Antibody substitutions against an SCP2 domain-containing protein

The target, from an SCP2 domain-containing protein of Gammaproteobacteria: MQDARELLTRLPLCFKPDAAGDLSMTAQYLTQHPVYITIENGHCSAHEGLARAPDVTFRIRDDHLIKLMTGRMRGITAFLTGRLKVEGNYRLAQKLQQVFDTSRLR

The starting antibody Fv: VH: EVQLVESGAEVKKPGSSVKVSCKASGGTSDLNLMSWVRQAPGQGLEWMGRILFEEDHPRYAQKFQGRVTITADESTSTAYMELSSLRSEDTAVYYCARIQVNGLKLRMAYWGQGTTVTVSS VL: QSALTQPASVSGSLGQSVTISCTGTSSNIGDEFYVSWYQQHPGKAPNLMIYDTNRQSGVSNRFSGSKSGNTASLTISGLQAEDEADYYCSSDTSSNTWVFGGGTKLTVL

The two are predicted to dock like this:
């Protein structure tokens, strides 16, 4: 059984350092049990709880996050249908999509 | 290259409805997302709504909520816009526009030729 | 609620530069949102010129877009006669809807 917290804490395993370059950011996922992701100096880590000052916040129900992370729903589809809300820096949210291969969370 | 072909011009009486079609062809599409935009004579562009074909998920501008219905037939790559309870001020050119998607960047990159709808008694 | 505000008209001489402004609010133009610019010649469909700060394929480098705070700007350098047209800015909203500015008529003198 997969849950949203477990998938989010495994997200760093999908990180592509070569694609990130010098990216520095904090992304916060407001699921039932929040998780935030930090990227800095080619490294990515996940942390349970709330970030102090996230650059971007994703608001999404757990069941939708699971579909998103397992490739059963596309990010743009979730956004256009209101299942995913993006708050904060859209440019960093755009960049974030480029630095993970989330298809590997199967 | 994407081409959008709209249905022909229409003359309608007040109180009736009009349904305009927009068939997409050509190009490779990552996502089937179509907008409808109208322009009354001598006026600016007015966004009416859009639909995501794969989800059959329309969104409408507040001004048109309740009068407009946007639908899609994914099998024929055709979107439809139906505007009901027509009035003379609905006289306009109605455009479909294909939204090109790149991550979170959305742009109305391809436009139909426009359908002239004239509402007169 | 706020609409996107554009000047009704601007003019410039052949070979000069003009800038068309598009002013909104943090909820439709701010740093979090993308602004697009469309050119429309009389009797024709709009043509996408700029999305965010990028030119659409095939658009001359005489056209450039910028954004600062709640104002987006379209700059056209080296004005040519064919640049005479109506120009519209557009922004999507947080609810995945679009709004257009009122349009600006550019006259080339």
């Amino acid at each position: 059984m997969q849950d949203a917290r477990e998938l989010l804490t495994r997200l760093p395993l999908c990180f592509k350092p070569d694609a990130a370059g010098d990216l520095s950011m904090t992304a916060q996922y407001l699921t039932q049990h929040p998780v935030y992701i930090t990227i800095e100096n080619g490294h990515c880590s996940a942390h349970e709880g709330l970030a102090r000052a996230p650059d971007v916040t994703f608001r999404i129900r757990d069941d939708h996050l699971i579909k998103l992370m397992t490739g059963r729903m596309r990010g743009i589809t979730a956004f256009l249908t209101g299942r995913l809300k993006v708050e904060g820096n859209y440019r960093l949210a755009q960049k974030l999509q480029q630095v993970f291969d989330t298809s590997r969370l199967r | 290259e994407v081409q959008l072909v709209e249905s022909g011009a229409e003359v309608k009486k007040p109180g009736s409805s009009v349904k305009v079609s927009c068939k997409a062809s050509g190009g490779t599409s990552d996502l089937n997302l179509m907008s409808w935009v109208r322009q009354a004579p001598g006026q600016g562009l007015e966004w009416m709504g859009r639909i995501l074909f794969e989800e059959d998920h329309p969104r409408y501008a507040q001004k048109f909520q309740g009068r407009v219905t946007i639908t899609a037939d994914e099998s024929t790559s055709t979107a439809y816009m139906e505007l009901s309870s027509l009035r003379s001020e609905d006289t306009a050119v109605y455009y479909c526009a294909r939204i090109q998607v790149n991550g979170l960047k959305l742009r109305m990159a391809y436009w139909g030729q426009g359908t002239t709808v004239t509402v007169s008694s | 609620q706020s609409a996107l505000t554009q000047p009704a008209s601007v003019s410039g001489s052949l070979g000069q530069s003009v800038t068309i402004s598009c002013t909104g609010t943090s909820s439709n133009i701010g740093d979090e949102f993308y602004v697009s610019w469309y050119q429309q010649h009389p009797g024709k469909a709009p043509n996408l010129m700029i999305y965010d700060t990028n030119r659409q394929s095939g658009v001359s480098n005489r056209f450039s877009g910028s954004k600062s705070g709640n104002t987006a700007s379209l700059t056209i350098s080296g004005l040519q006669a064919e640049d005479e047209a109506d120009y519209y800015c557009s922004s999507d909203t947080s609810s995945n809807t679009w709004v257009f500015g009122g349009g600006t008529k550019l006259t080339v003198l």

The site offers hydrophobic helix side chains in Ile76, Phe79, Leu80 and Tyr90, alongside polar Thr77, Thr81 and Gln94, a loop at Gly88 and Asn89, and positively charged Arg74, Arg83 and Arg91. At the start, the heavy-chain loops cover the stretch from Arg74 to Arg83 and reach Gln94. Light-chain CDR-L1 lies along Gly88 to Arg91, and CDR-L3 meets Leu80.

All structures and outcomes here come from a predictive model, not from measurement. Numbering is sequential along each chain and follows no antibody scheme. Antibody residues are marked heavy-chain or light-chain, and unmarked residues belong to the target. Each step is made on the best design so far and compared with it.

1. What does light-chain Glu32→Leu do in CDR-L1? Result: Predicted affinity is about the same, so the starting design stays. Leucine rests against Gly88 and Asn89 just as glutamate does, which suggests that this target loop has no particular need for a negatively charged partner.

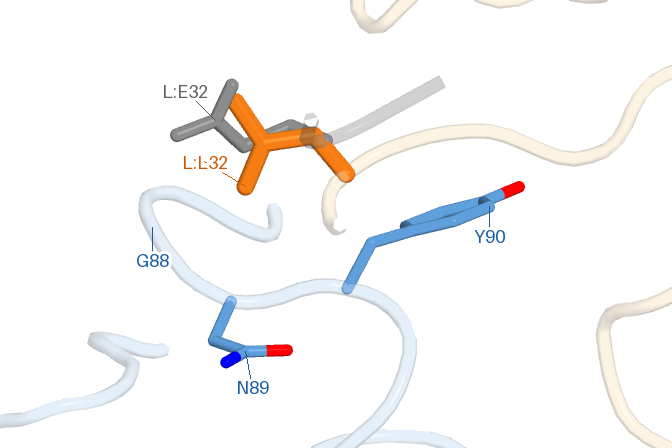
Light-chain Glu32→Leu beside Gly88, Asn89 and Tyr90, with the old side chain gray, the new one orange and target residues blue. Here and below, any dashes link polar atoms that lie close in one sampled model; some don't hold up in repeat predictions, and the text doesn't count them.

2. How does heavy-chain Leu52→Asp fare in CDR-H2? Result: The variant is far less likely to bind, by the model, and is dropped. The leucine only grazes Thr77, Leu80 and Thr81, yet with aspartate the antibody has no reliable placement on the target. Such light contact does not explain the size of the loss, though burying a charge near Leu80 may be costly.

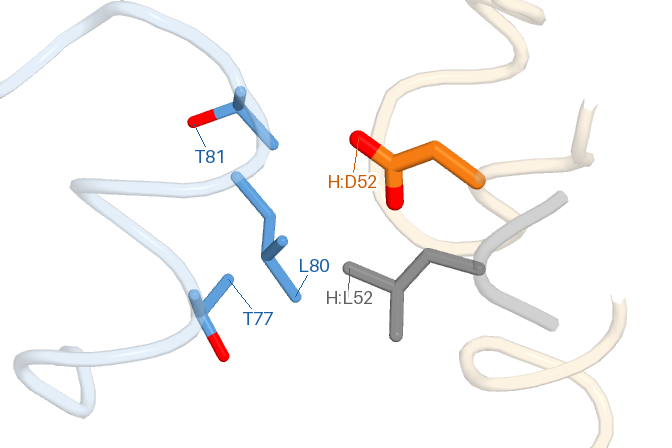
Heavy-chain Leu52→Asp, laid onto the earlier design's pose, near Thr77, Leu80 and Thr81.

3. What follows from heavy-chain Lys105→Arg in CDR-H3? Result: Predicted affinity hardly moves, and lysine stays. Both side chains are long and positive, and each only brushes Gln94. Arginine's extra hydrogen-bonding capacity appears to go unused.

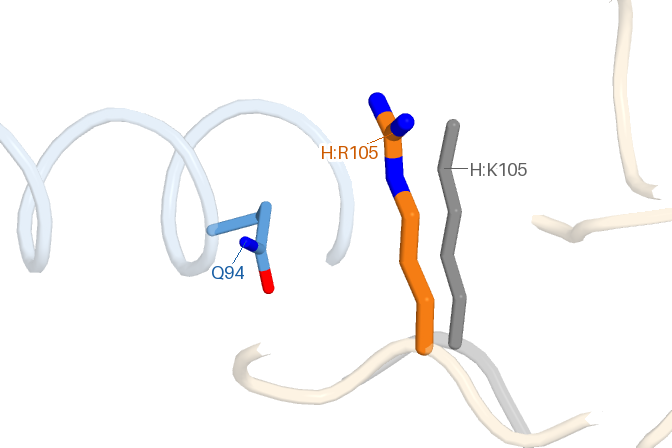
Heavy-chain Lys105→Arg next to Gln94.

4. What happens with heavy-chain Leu33→Tyr in CDR-H1? Result: Predicted affinity falls sharply, and the substitution is discarded. The original leucine makes a hydrophobic contact with Leu80, while the tyrosine variant yields no dependable complex. A larger, rigid ring with a polar tip probably fits this space poorly.

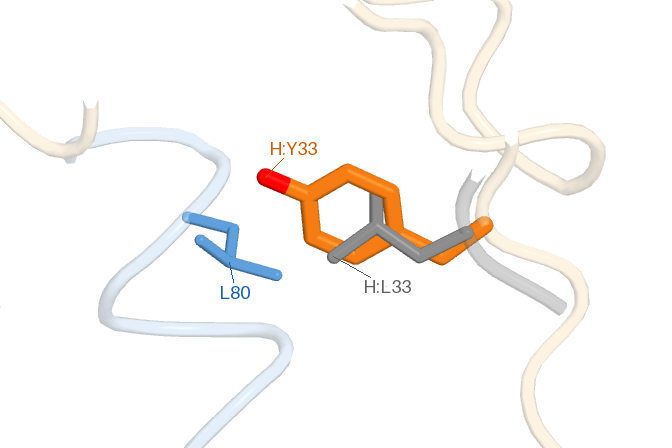
Heavy-chain Leu33→Tyr next to Leu80.

5. How does the design respond to heavy-chain Asn102→Pro in CDR-H3? Result: Predicted affinity is lower, so asparagine remains. Its backbone forms a hydrogen bond with Gln94, and with proline the binding arrangement becomes uncertain. Proline lacks a backbone NH and restricts loop shape, either of which could disturb this part of the interface.

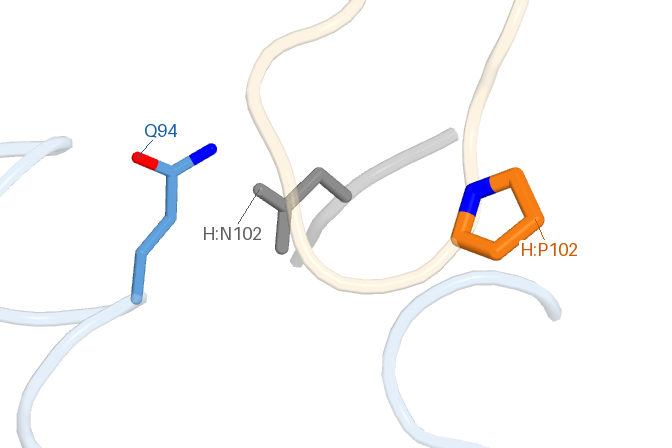
Heavy-chain Asn102→Pro shown with Gln94.

6. What is the effect of light-chain Glu32→Trp? Result: The model finds binding about as likely as before, and glutamate stays. Tryptophan keeps the contacts with Gly88 and Asn89 and also reaches Tyr90. Together with step 1, this suggests that more hydrophobic surface at this position brings little net benefit.

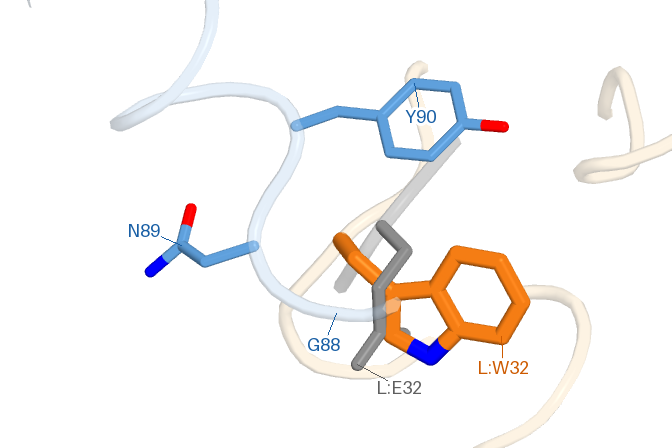
Light-chain Glu32→Trp beside Gly88, Asn89 and Tyr90.

7. What comes of heavy-chain Arg50→Leu / Asn102→Ser, in CDR-H2 and CDR-H3? Result: Predicted affinity is far lower, and neither substitution is kept. Beforehand, the arginine hydrogen-bonds to the backbone of Leu80, and the asparagine's backbone bonds to Gln94. Afterward, the model cannot settle on a complex. Leucine's side chain cannot replace the arginine's bond, a plausible cause, but the two effects are not separated.

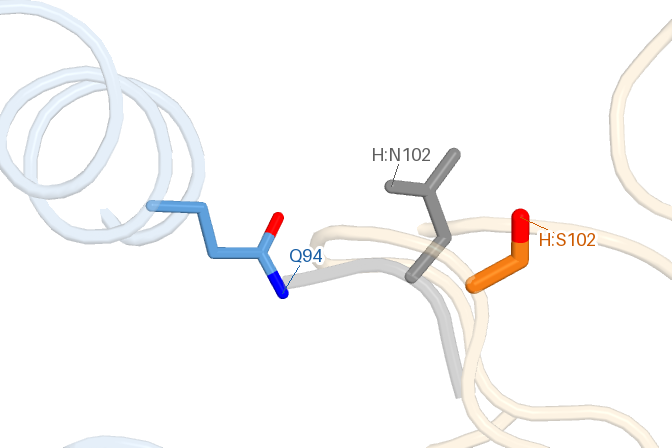
Heavy-chain Asn102→Ser, one substitution of the pair, near Gln94.

8. How does light-chain Glu32→Gly fare? Result: Predicted affinity rises, and this becomes the best design so far. Packing against Gly88 and Asn89 gives way to a hydrogen bond between the glycine backbone and that of Arg91. Leucine and tryptophan also remove the charge, to no effect, so the likelier explanation is that glycine's small size or flexibility lets the two backbones meet.

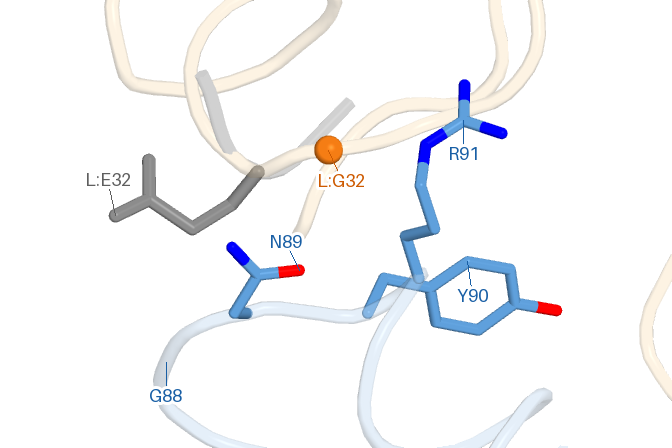
Light-chain Glu32→Gly alongside Gly88, Asn89, Tyr90 and Arg91.

9. What does heavy-chain Leu31→Met / His57→Met do, in CDR-H1 and CDR-H2? Result: By the model, the variant is less likely to bind, and it is set aside. Each methionine keeps its predecessor's partner, Ile76 and Thr81 respectively, but light-chain Asn96 loses a hydrogen bond to the Leu80 backbone. The flexible side chains may shift the overall fit, though neither can be blamed alone.

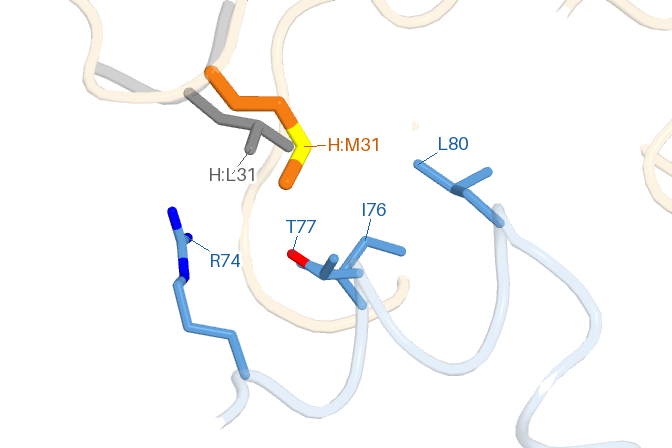
Heavy-chain Leu31→Met with Arg74, Ile76, Thr77 and Leu80.

10. What happens with light-chain Asn96→Tyr in CDR-L3? Result: There is a large fall in predicted affinity, so asparagine is retained. In the best design so far, it lies against Leu80 and hydrogen-bonds to the backbones of Phe79 and Leu80. The tyrosine variant cannot be placed with confidence. A compact amide suits close approach to a backbone, and a bulky ring probably cannot reproduce that geometry.

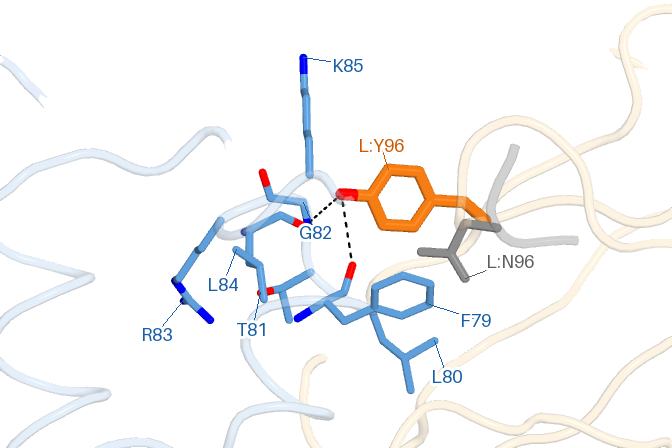
Light-chain Asn96→Tyr beside the target stretch from Phe79 to Lys85.

11. What follows from heavy-chain Gly103→Ser in CDR-H3? Result: Binding becomes much less likely, by the model, and glycine stays. It makes only glancing contact with Ile76, Gln94 and Gln97, and serine gives no trustworthy structure of the complex. The contacts leave this unexplained. The loop may need a turn that favors glycine, or may lack room for a side chain.

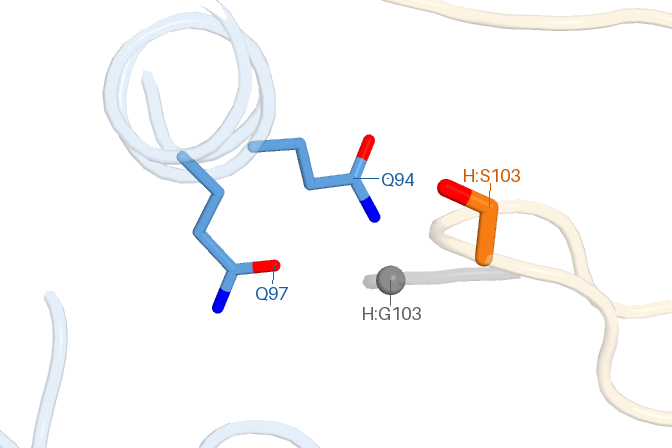
Heavy-chain Gly103→Ser near Gln94 and Gln97.

12. What is the effect of light-chain Asp31→Gly in CDR-L1? Result: Predicted affinity is higher, and the substitution is carried forward with light-chain Gly32. The backbone-to-backbone hydrogen bond with Tyr90 persists while the surroundings adjust. Heavy-chain Leu104 gains contact with Gln97, and light-chain Phe33 with Phe79. Meanwhile, heavy-chain Leu31 leaves Ile76, and light-chain Asn96 loses its packing and hydrogen bond with Leu80. These mixed changes point to no single cause, though shedding the acidic side chain may ease the loop's fit.

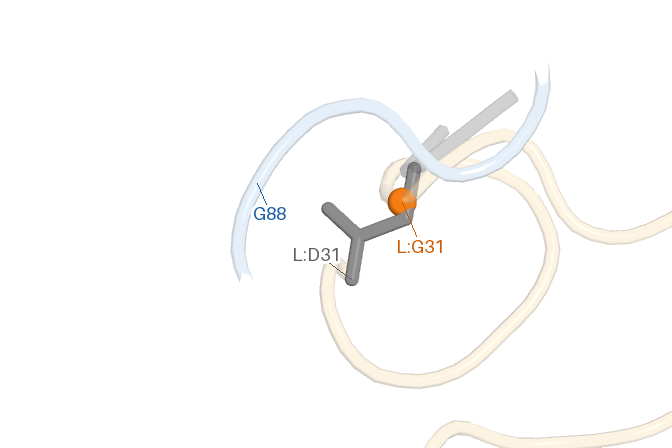
Light-chain Asp31→Gly near Gly88.

13. How does the design respond to heavy-chain Arg50→Leu / Leu104→Phe? Result: Predicted affinity falls steeply, and the pair is dropped. The arginine contacts Leu80 and bonds to its backbone. Heavy-chain Leu104, in CDR-H3, nestles among Ile76, Tyr90, Ala93, Gln94 and Gln97, with backbone hydrogen bonds to Tyr90 and Gln94. No reliable arrangement emerges for the variant. Phenylalanine may crowd that pocket, but the arginine substitution, shared with step 7, could account for both losses.

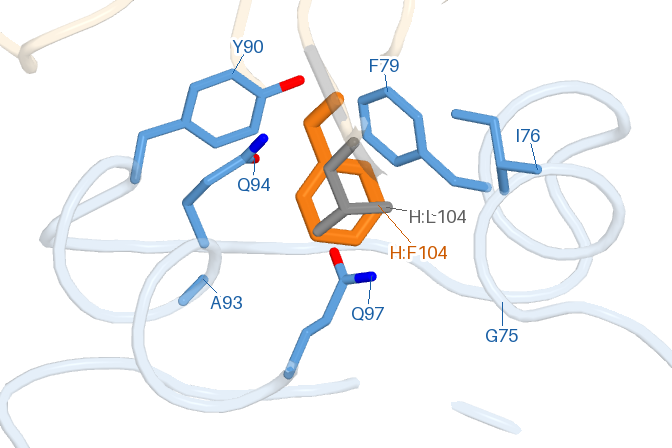
Heavy-chain Leu104→Phe among Ile76, Phe79, Tyr90, Ala93, Gln94 and Gln97.

14. What comes of light-chain Gly32→Ser / Phe33→Val in CDR-L1? Result: The pair lowers predicted affinity and is not kept. Serine preserves the backbone bond to Arg91, lies against Asn89, Tyr90 and Arg91, and bonds to the Tyr90 backbone. Valine makes a backbone bond to Arg91 but lacks the ring's contacts with Phe79 and Tyr90. Among other shifts, light-chain Gly31 loses its bond to Tyr90. The new polar contacts may not repay these losses, although neither substitution is tested alone.

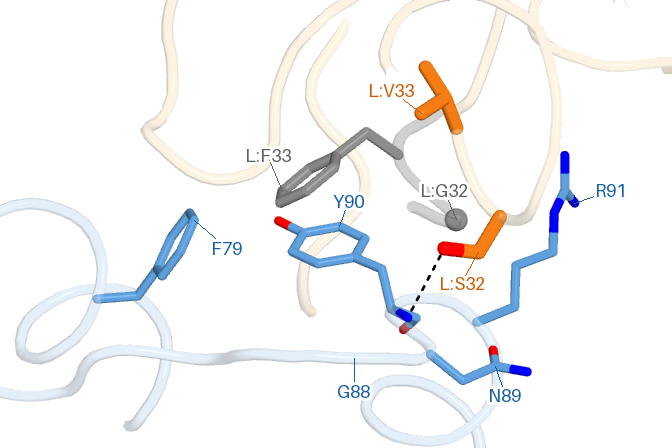
Light-chain Gly32→Ser / Phe33→Val with Phe79 and the stretch from Gly88 to Arg91.

15. What does light-chain Gly31→Ala do? Result: Predicted affinity holds roughly level, and glycine stays. Alanine keeps the backbone bond with Tyr90, and light-chain Asn96 regains its packing and hydrogen bond with Leu80. Since a methyl group is tolerated, the gain in step 12 probably owes more to removing aspartate than to glycine's special flexibility.

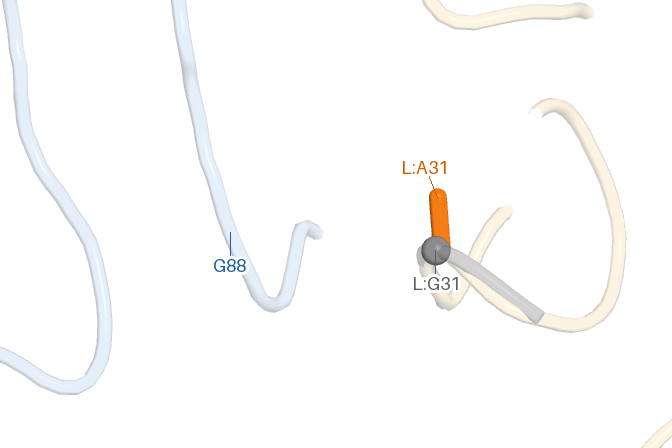
Light-chain Gly31→Ala near Gly88.

16. How does heavy-chain Val101→Thr / Leu106→Ile fare in CDR-H3? Result: The variant is about as likely to bind, by the model, and is not adopted. Both original residues rest on Ile76. Isoleucine maintains that contact, while the more polar threonine only skims Arg74 and Ile76. Heavy-chain Asn102 gains a backbone bond to Gln94 and heavy-chain Leu104 reaches Gly75, so small gains and losses may cancel.

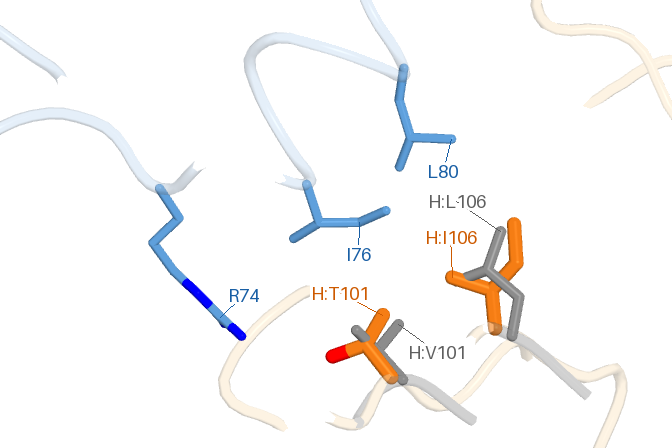
Heavy-chain Val101→Thr / Leu106→Ile with Arg74, Ile76 and Leu80.

17. What happens with heavy-chain Leu31→Ser / light-chain Phe33→Leu? Result: Predicted affinity is much lower, and both are discarded. Serine scarcely reaches Arg74, which heavy-chain Leu31 now lies against in the best design so far. The new light-chain leucine keeps Tyr90 but loses Phe79. The Arg74 salt bridge moves from heavy-chain Asp30 to heavy-chain Glu54, and heavy-chain Leu104 loses packing with Ile76 and Gln94. Shrinking both side chains seems to loosen the fit, with each one's share unknown.

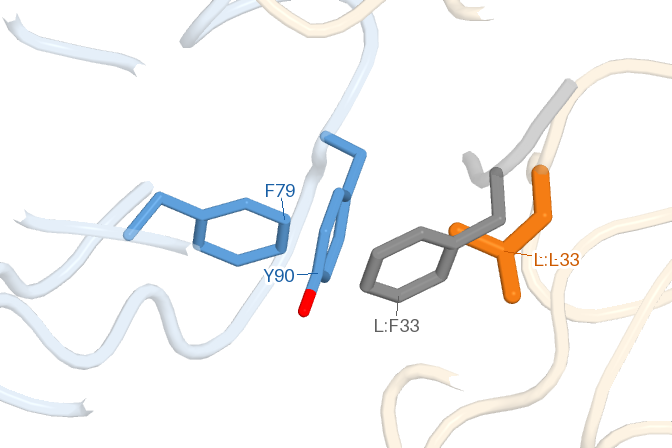
Light-chain Phe33→Leu beside Phe79 and Tyr90.

18. What follows from light-chain Phe33→Tyr / Asp92→Leu, in CDR-L1 and CDR-L3? Result: The variant is more likely to bind, by the model, and both substitutions are kept. Tyrosine stays against Tyr90 but gives up Phe79. Leucine now contacts Phe79, replacing an aspartate that has no consistent target partner, and light-chain Asn96 again meets Leu80. A hydrophobic side chain plausibly suits the Phe79 ring better than a carboxylate does, but the gain can only be assigned to the pair.

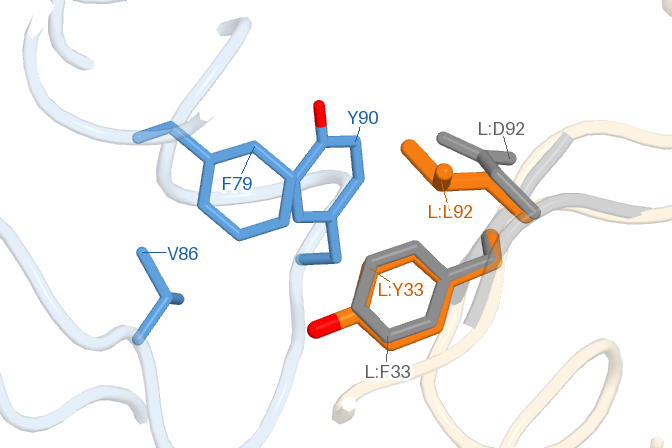
Light-chain Phe33→Tyr / Asp92→Leu with Phe79, Val86 and Tyr90.

The best design overall comes from step 18. It carries light-chain Asp31→Gly / Glu32→Gly / Phe33→Tyr / Asp92→Leu with an unchanged heavy chain. Its predicted affinity is far higher than that of the start, and its interface is modelled with confidence.

Its sequence: VH: EVQLVESGAEVKKPGSSVKVSCKASGGTSDLNLMSWVRQAPGQGLEWMGRILFEEDHPRYAQKFQGRVTITADESTSTAYMELSSLRSEDTAVYYCARIQVNGLKLRMAYWGQGTTVTVSS VL: QSALTQPASVSGSLGQSVTISCTGTSSNIGGGYYVSWYQQHPGKAPNLMIYDTNRQSGVSNRFSGSKSGNTASLTISGLQAEDEADYYCSSLTSSNTWVFGGGTKLTVL

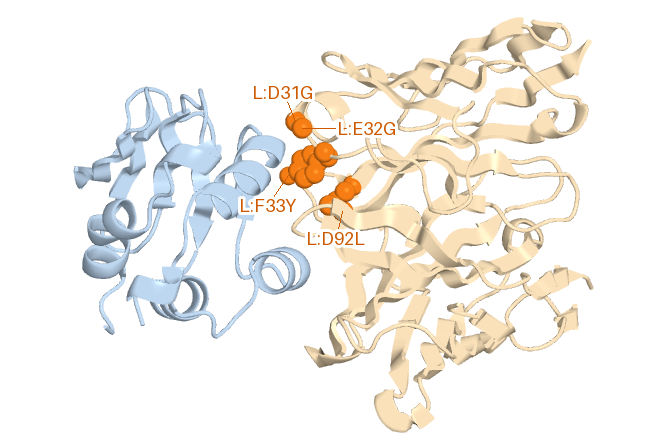
The whole final complex, with the target pale blue, the antibody pale orange and side chains that differ from the start as orange spheres.

Against this target, the predictions favor hydrophobic side chains fitted to the helices. Heavy-chain Leu104 sits among Ile76, Tyr90, Ala93, Gln94 and Gln97, heavy-chain Val101 and Leu106 cover Ile76, and heavy-chain Leu33 meets Leu80. An aromatic ring at light-chain position 33 lies on Tyr90, and light-chain Leu92 meets Phe79.

They also favor hydrogen bonds to the target's backbone, from heavy-chain Arg50 to Leu80 and from light-chain Asn96 to Phe79 and Leu80. Beside Tyr90 and Arg91, small residues do best: glycine or alanine at light-chain position 31 and glycine at light-chain position 32. Acidic residues appear best placed where they have a positive partner. Heavy-chain Asp30 pairs with Arg74, heavy-chain Glu55 with Arg83 and light-chain Asp52 with Arg91, though no step tests these bridges directly.

The predictions disfavor aspartate at heavy-chain position 52, tyrosine at heavy-chain position 33 or light-chain position 96, proline at heavy-chain position 102 and serine at heavy-chain position 103. On the less certain evidence of paired substitutions, they also argue against replacing heavy-chain Leu31 or Arg50, or giving up the ring at light-chain position 33.